# Mutating a minibinder against Cystatin-11

Target, Cystatin-11: MMAEPWQALQLLLAILLTLMALPYQARKKTFLSVHEVMAVENYAKDSLQWITDQYNKESDDKYHFRIFRVLKVQRQVTDHLEYHLNVEMQWTTCQKPETTNCVPQERELHKQVNCFFSVFAVPWFEQYKILNKSCSSD

Starting binder: SMFRIAVKKQIFLNEMGVDDLEEDLRRVYRETGDKNSKEAREIRFAIRNLEMAIAIFEDILRQ

Computed backbone of the complex, before any changes:
């Protein structure tokens, strides 16, 4: 892009602002970085929702699962994002096609699975793929 | 275009940076009890820079 001088200045400024933040992020800028998060982050929410939808689509279970707890999120950044997720998923009161007011099942209908997922993500292309899945019943 | 895709990618990377720094900021608050410690101020500075960069990149995509 050969931009007007004004547009080139905007781009340069955005790059400089990004670079000025790097010293405070430097510990974890490689694709091998491990970052454990206590809360669901914006960039992970789309992947978690996508994984949940795929799991429920492929499941023969009567009730839909939802992620109840995210135990660990690790990410790697290269030319794409890779997420490594440890989650607890529980049956909800929802069955297809219900999507609202889904609360965890209780007592005799309680069912939990603990899953590890490795997910390939390129959010700027809206591409997601499960690379590896391992789930076990609790 | 490849340029627009690269800008979108950088927005995602900067958003991840903000989330990471917000986590670090919460840790610093817990450890020091001081929202105005030097480390806390430096982290907020980095967050502000990334947020401004995101806003500029988004404006570029609107052009």

All structures and binding effects here were computed rather than measured, and they may be mistaken.

1. With the starting design as the reference, I5L/K9I/M16F changed the binder's first helix. I5 had rested against target W124 and F125, K9 against W124, and M16 among Y43, R75, V77 and L81. Predicted binding moved sharply downward. The variant could not be placed reliably on the target, so no particular contact or mutation could be blamed.

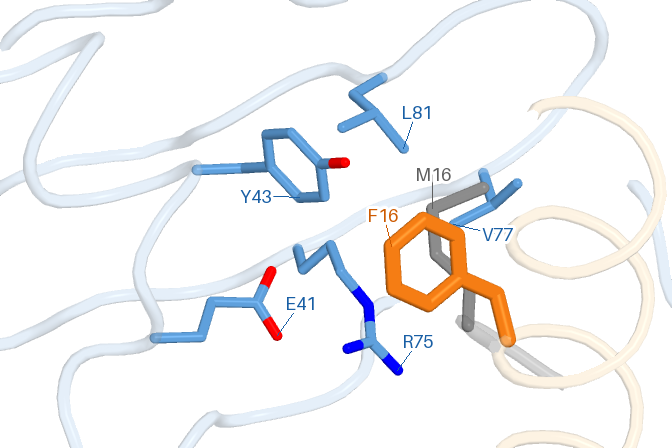
M16F is shown with the old side chain gray, the new one orange, and target E41, Y43, R75, V77 and L81 blue. These views use one predicted model apiece and draw its polar contacts as dashes; some don't hold up in repeat predictions, and the text doesn't count them.

2. K9M/F57M/I60T replaced the lysine beside target W124 and two second-helix residues: F57, which met target L11 and A14, and I60, which met Q10 and L11. With these mutations, engagement with the target was expected to be impaired. No dependable bound arrangement emerged, leaving the cause open.

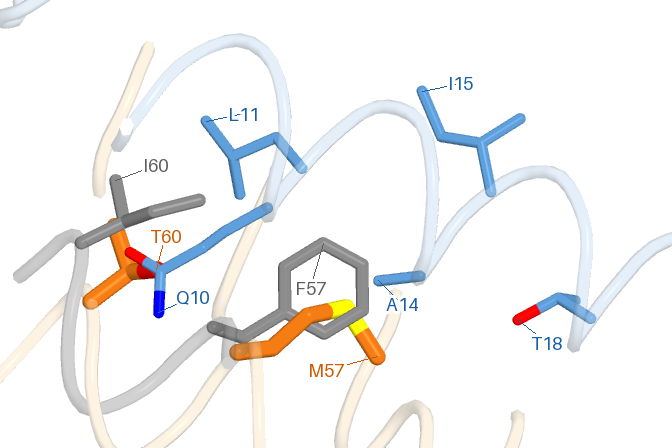
F57M and I60T are shown with target Q10, L11, A14, I15 and T18.

3. M16I/D20S/A46E altered the methionine again, along with D20, which hydrogen-bonded to target H35 and formed a salt bridge with R75, and second-helix A46, which lay against target A21 and Y24. This variant was predicted to bind more weakly than the reference. I16 lost target Y43, S20 had no lasting partner, and E46 kept the alanine's neighbours. Serine is short and uncharged, so losing the salt bridge may have contributed, although that mutation was not isolated.

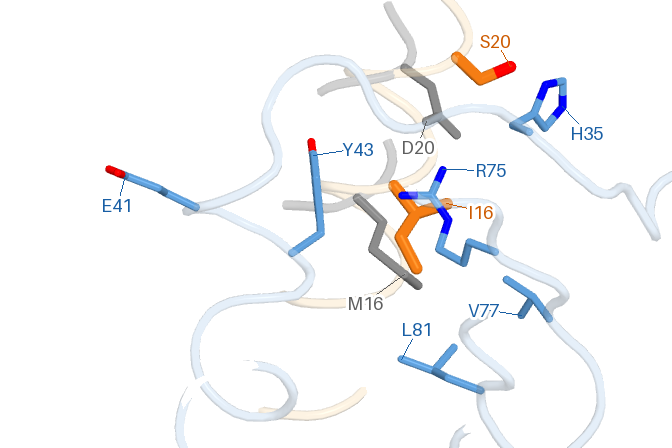
M16I and D20S are shown with target H35, Y43, R75, V77 and L81.

4. I11T/E23V changed two first-helix residues: I11, which had no persistent target contact, and E23, which leaned on target H35. Given this pair, binding was expected to be greatly diminished. The complex was too uncertain for contacts to explain the drop. Threonine and valine both have low helix propensity, so a less stable helix was one possibility.

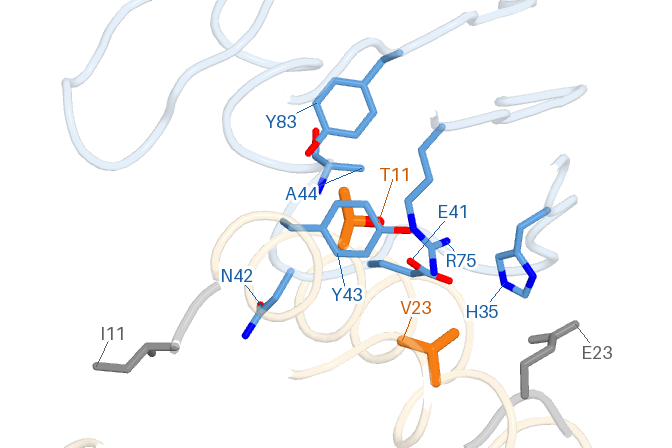
E23V and I11T, laid onto the earlier design's pose, are shown with target H35, E41, Y43, R75 and Y83.

5. F3I/D19R/A46W involved both binder helices. F3 had touched target M1 and L11, D19 had sat near the similarly charged target E41, and A46 had met A21 and Y24. The predicted direction for binding was downward. I3 retained only M1, R19 grazed target N42, and W46 stayed against A21 and Y24. Binder L21 and E42 lost their contacts with target Q25 and Y24, respectively, as they had in variant 3. Both variants enlarged residue 46, suggesting crowding there without proving it.

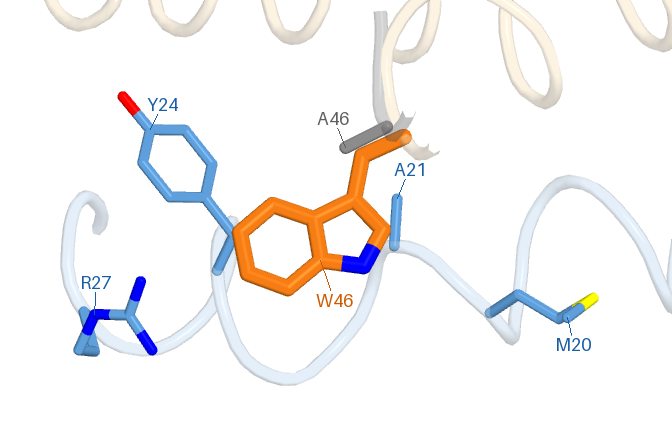
A46W is shown with target M20, A21, Y24 and R27.

6. D20E/D59N/I60V lengthened the aspartate paired with target H35 and R75 and altered the end of the second helix, where D59 hydrogen-bonded to target Q10 and I60 touched Q10 and L11. Engagement was predicted to be roughly preserved, and the reference stayed. E20 only brushed R75 and several other target residues, N59 skimmed Q10, and V60 met Q7 and L11. The exact geometry of the original polar contacts therefore seemed dispensable in this combination.

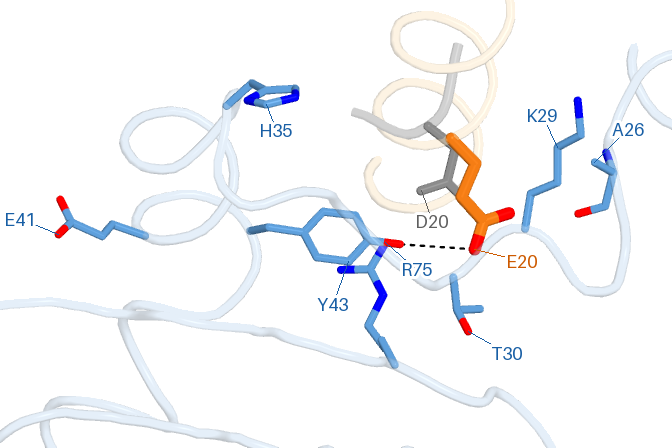
D20E is shown with target A26, K29, T30, H35, Y43 and R75.

7. D19A, on its own, removed the first-helix carboxylate near target E41. This variant was predicted to bind more strongly than the reference and took its place. A19 settled against target A39 and Y43. The likely benefit was relief of repulsion between negative charges, together with the fit of a small, helix-favoring side chain. Arginine had also removed the acid in variant 5, but it was much bulkier and came with other mutations.

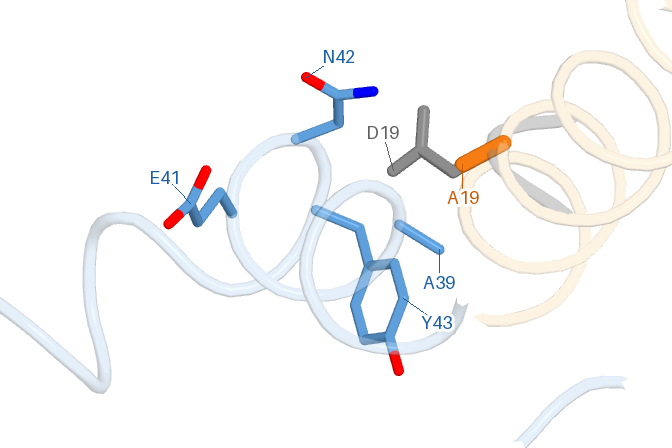
D19A is shown with target A39, E41, N42 and Y43.

8. E15K/E23A/E51Q replaced three binder glutamates. E23 had lain against target H35, while E15 in the first helix and E51 in the second had no regular partners. Given these mutations, binding was expected to improve, and all three joined D19A in the reference. A23 now touched target E36, while K15 and Q51 still made no sustained contact. Less negative charge near target E36 and E41 may have helped, but no single mutation could be credited.

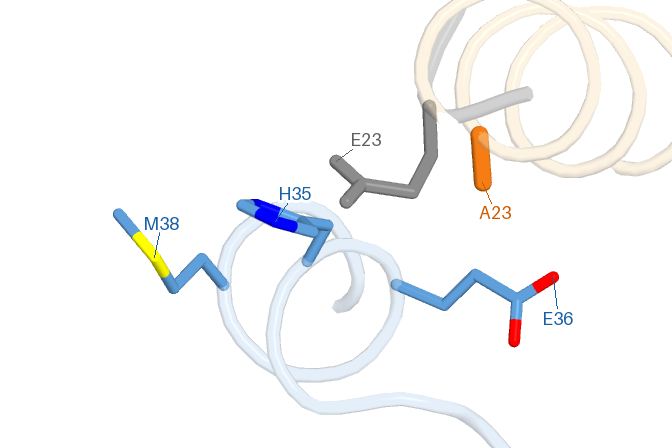
E23A is shown with target H35, E36 and M38.

9. I5G/D24E changed the first helix at I5, which touched target F125, and D24, which formed a salt bridge with target K29 while lying near the acidic E36. Predicted binding showed essentially no movement, so neither mutation was kept. G5 scarcely reached W124 and F125, and E24 held no stable contact. Losing an attraction and a repulsion together may have cancelled out, and the isoleucine appeared expendable in this pairing.

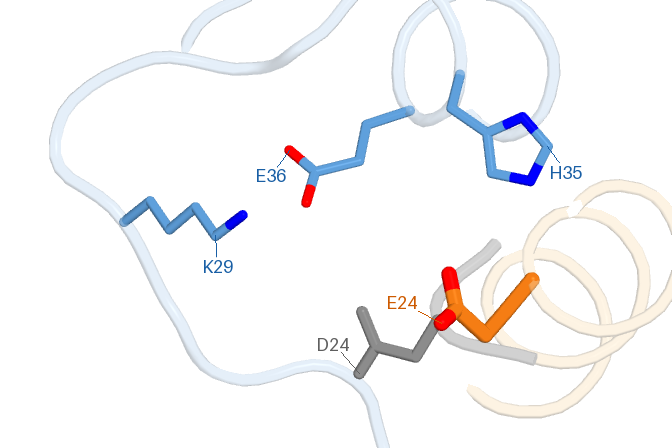
D24E is shown with target K29, H35 and E36.

10. F57Y added a hydroxyl to the second-helix ring that rested on target A14. With tyrosine there, engagement was expected to hold about level, and the reference was retained. Y57 also lay against A14, suggesting that the ring did the same job and the hydroxyl added little.

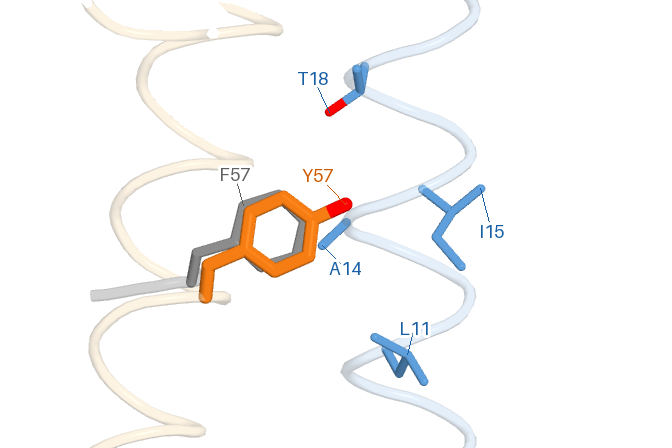
F57Y is shown with target L11, A14, I15 and T18.

11. F3Y/I56V/Q63S altered residues facing the target's N-terminal helix. F3 had touched target L11, I56 had spanned Q10, L13 and A14, and the binder's terminal Q63 had lain against W6 and Q7 while hydrogen-bonding to Q7 and Q10. The variant was computed to bind less strongly than the reference. Y3 hardly met L11, V56 lost L13, and S63 kept only the bond to Q7. The shorter side chains probably covered this helix less well, though their effects could not be separated from that of F3Y.

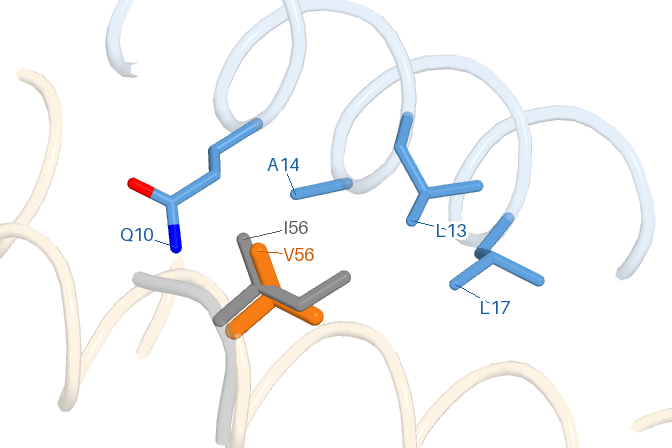
I56V is shown with target Q10, L13, A14 and L17.

12. D59S shortened the second-helix residue that hydrogen-bonded to target Q10. Given this mutation, binding was expected to be largely unaltered, and the reference kept D59. S59 made only glancing contact with Q10. The bond apparently contributed little, as often happens when water can satisfy the same polar groups.

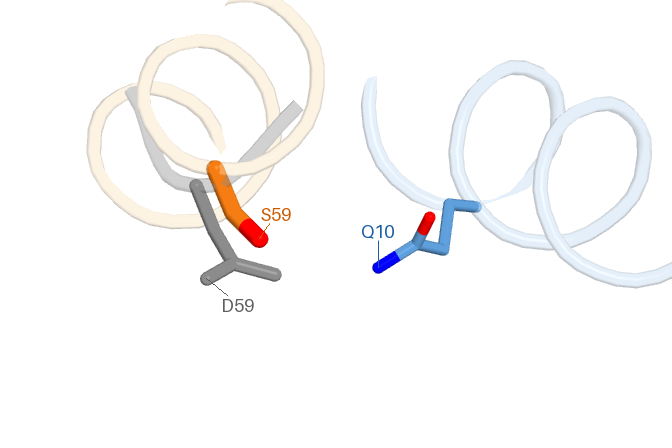
D59S is shown with target Q10.

13. M16L/E42F/F57I replaced binder M16, then touching target Y43, R75 and L81, and second-helix E42 and F57, which met target Y24 and A14, respectively. Predicted binding went steeply downward. L16 kept R75 but traded Y43 and L81 for the charged E41, while F42 and I57 retained the old partners. Every variant replacing M16 had fared worse, hinting that flexible, unbranched methionine suited this site, but each had also carried other mutations.

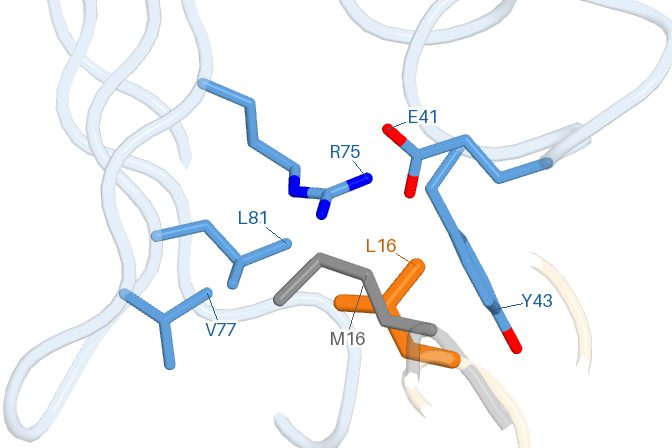
M16L is shown with target E41, Y43, R75, V77 and L81.

14. R30E/N49A reversed the charge of first-helix R30, which just reached target H35, and trimmed second-helix N49, which lay on target L17. With this pair, engagement was predicted to be enhanced, and the variant became the reference. Both new residues kept the same neighbours. Elsewhere, binder A19 gained contacts with target A39 and N42, and binder E22 formed a hydrogen bond to N42. Alanine favors helices and suits a leucine neighbour better than asparagine does, which offered one explanation, although R30E could also have been responsible.

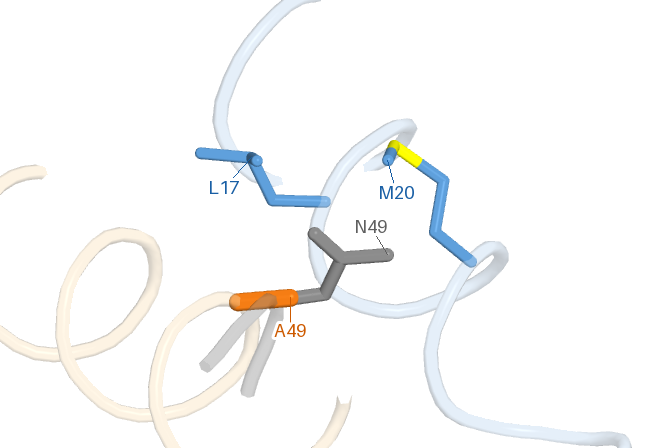
N49A is shown with target L17 and M20.

15. M2L/F12Y/F57L changed binder M2, which had no consistent partner, first-helix F12, which nestled among target L81, P123 and W124, and F57, beside target A14. This variant was predicted to bind far more weakly than the reference. Y12 kept its neighbours and added hydrogen bonds to target Y83 and the backbone of Y43. L2 remained unengaged and L57 still met A14, but binder F3 lost target L11 and binder M16 lost V77. The new bonds may not have repaid the cost of burying a hydroxyl, though F12Y was not tested alone.

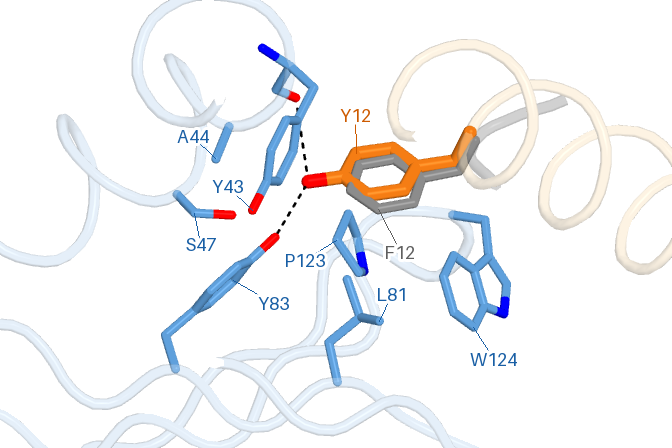
F12Y is shown with target Y43, L81, Y83, P123 and W124.

16. K8E/E39A/D59S altered first-helix K8, which lightly touched target W124, second-helix E39, which lacked a steady partner, and D59, bonded to target Q10. Given these mutations, much poorer binding was expected. No trustworthy placement was found, so contacts offered no explanation. Because D59S alone had been neutral on the previous reference, suspicion fell on K8E, E39A or the combination.

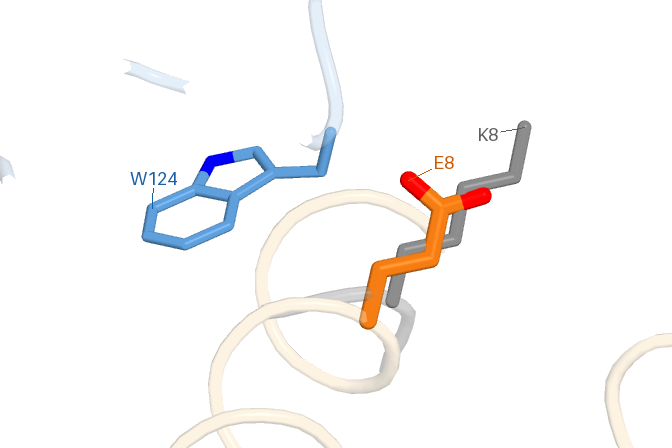
K8E is shown with target W124.

17. K9I replaced only the first-helix lysine lying against target W124. The direction of predicted binding was strongly downward. I9 still touched W124, so the contacts did not account for the loss. Lysine can lay its long chain and positive charge over a tryptophan ring, which branched, neutral isoleucine cannot imitate. That interpretation also fitted variants 1 and 2, which both lacked this lysine.

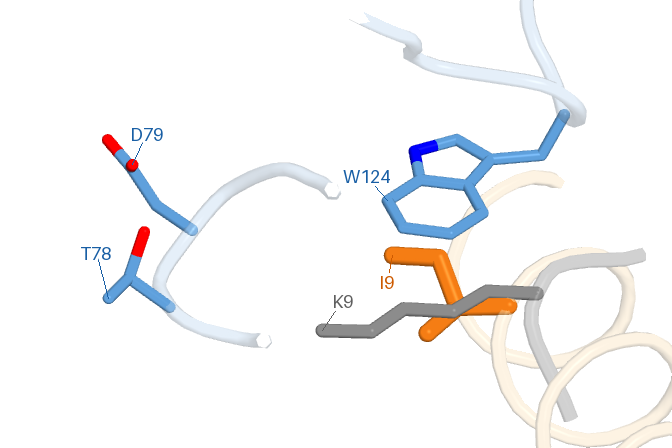
K9I is shown with target T78, D79 and W124.

18. F57L exchanged the binder's ring beside target A14 for a smaller aliphatic side chain. With leucine there, engagement was expected to suffer. L57 kept A14, but binder F3 lost target L11, as in variant 15, and a new salt bridge from binder D20 to target K28 evidently did not compensate. Tyrosine had been tolerated, whereas every nonaromatic replacement appeared in a poorer variant, suggesting that a ring supported the local packing.

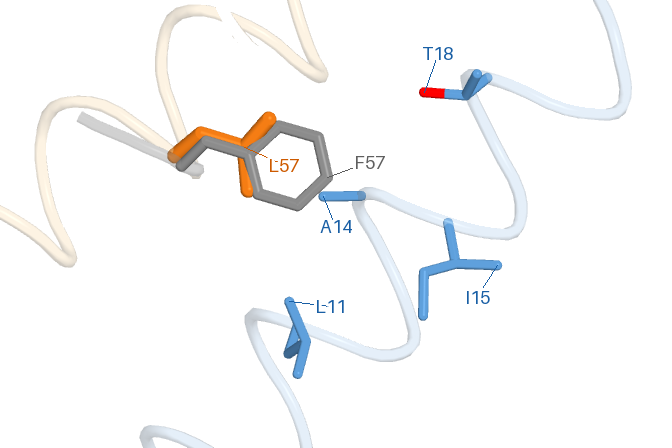
F57L is shown with target L11, A14, I15 and T18.

The best design overall was variant 14, which carried E15K/D19A/E23A/R30E/N49A/E51Q. It was predicted to bind far better than the starting design, and its interface was modelled with confidence.

Final binder: SMFRIAVKKQIFLNKMGVADLEADLRRVYEETGDKNSKEAREIRFAIRALQMAIAIFEDILRQ

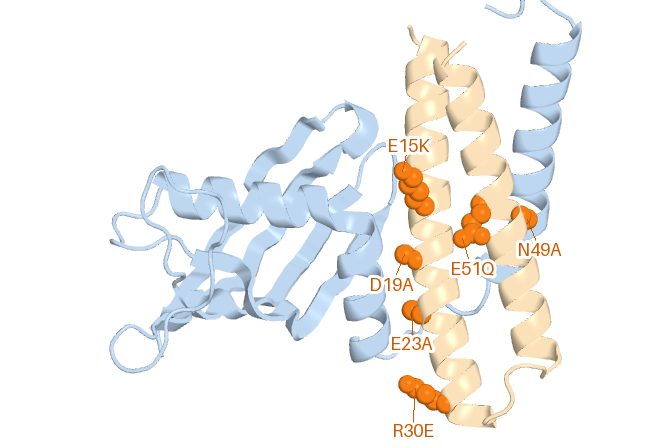
The final complex is shown with the target pale blue, the binder pale orange, and the side chains that differ from the start as orange spheres.

On the binder's first helix, the predictions favored lysine at 9 against target W124. With less direct evidence, they also favored phenylalanine at 12 against target L81, P123 and W124, and methionine at 16 against Y43, R75 and V77. Binder N14 bonded to target T18 but was never varied, and an acid at 20 seemed to suit target R75. On the second helix, the preference was for an aromatic ring at 57 against target A14, within a nonpolar face that included binder A46, A49, L50, M52, A53, I56 and I60 and ran along the target from Q10 to Y24.

The predicted gains came with small side chains, most clearly alanine in place of the binder's acid at 19, near target E41. Alanines at 23 and 49 arrived in favorable combinations, while the hydrogen bond from 59 appeared optional. The clearest things to avoid were aspartate at 19, isoleucine at 9 and leucine at 57. Bulk at 46, tyrosine at 12 and replacements of M16 were also suspect, although they were only tried alongside other mutations.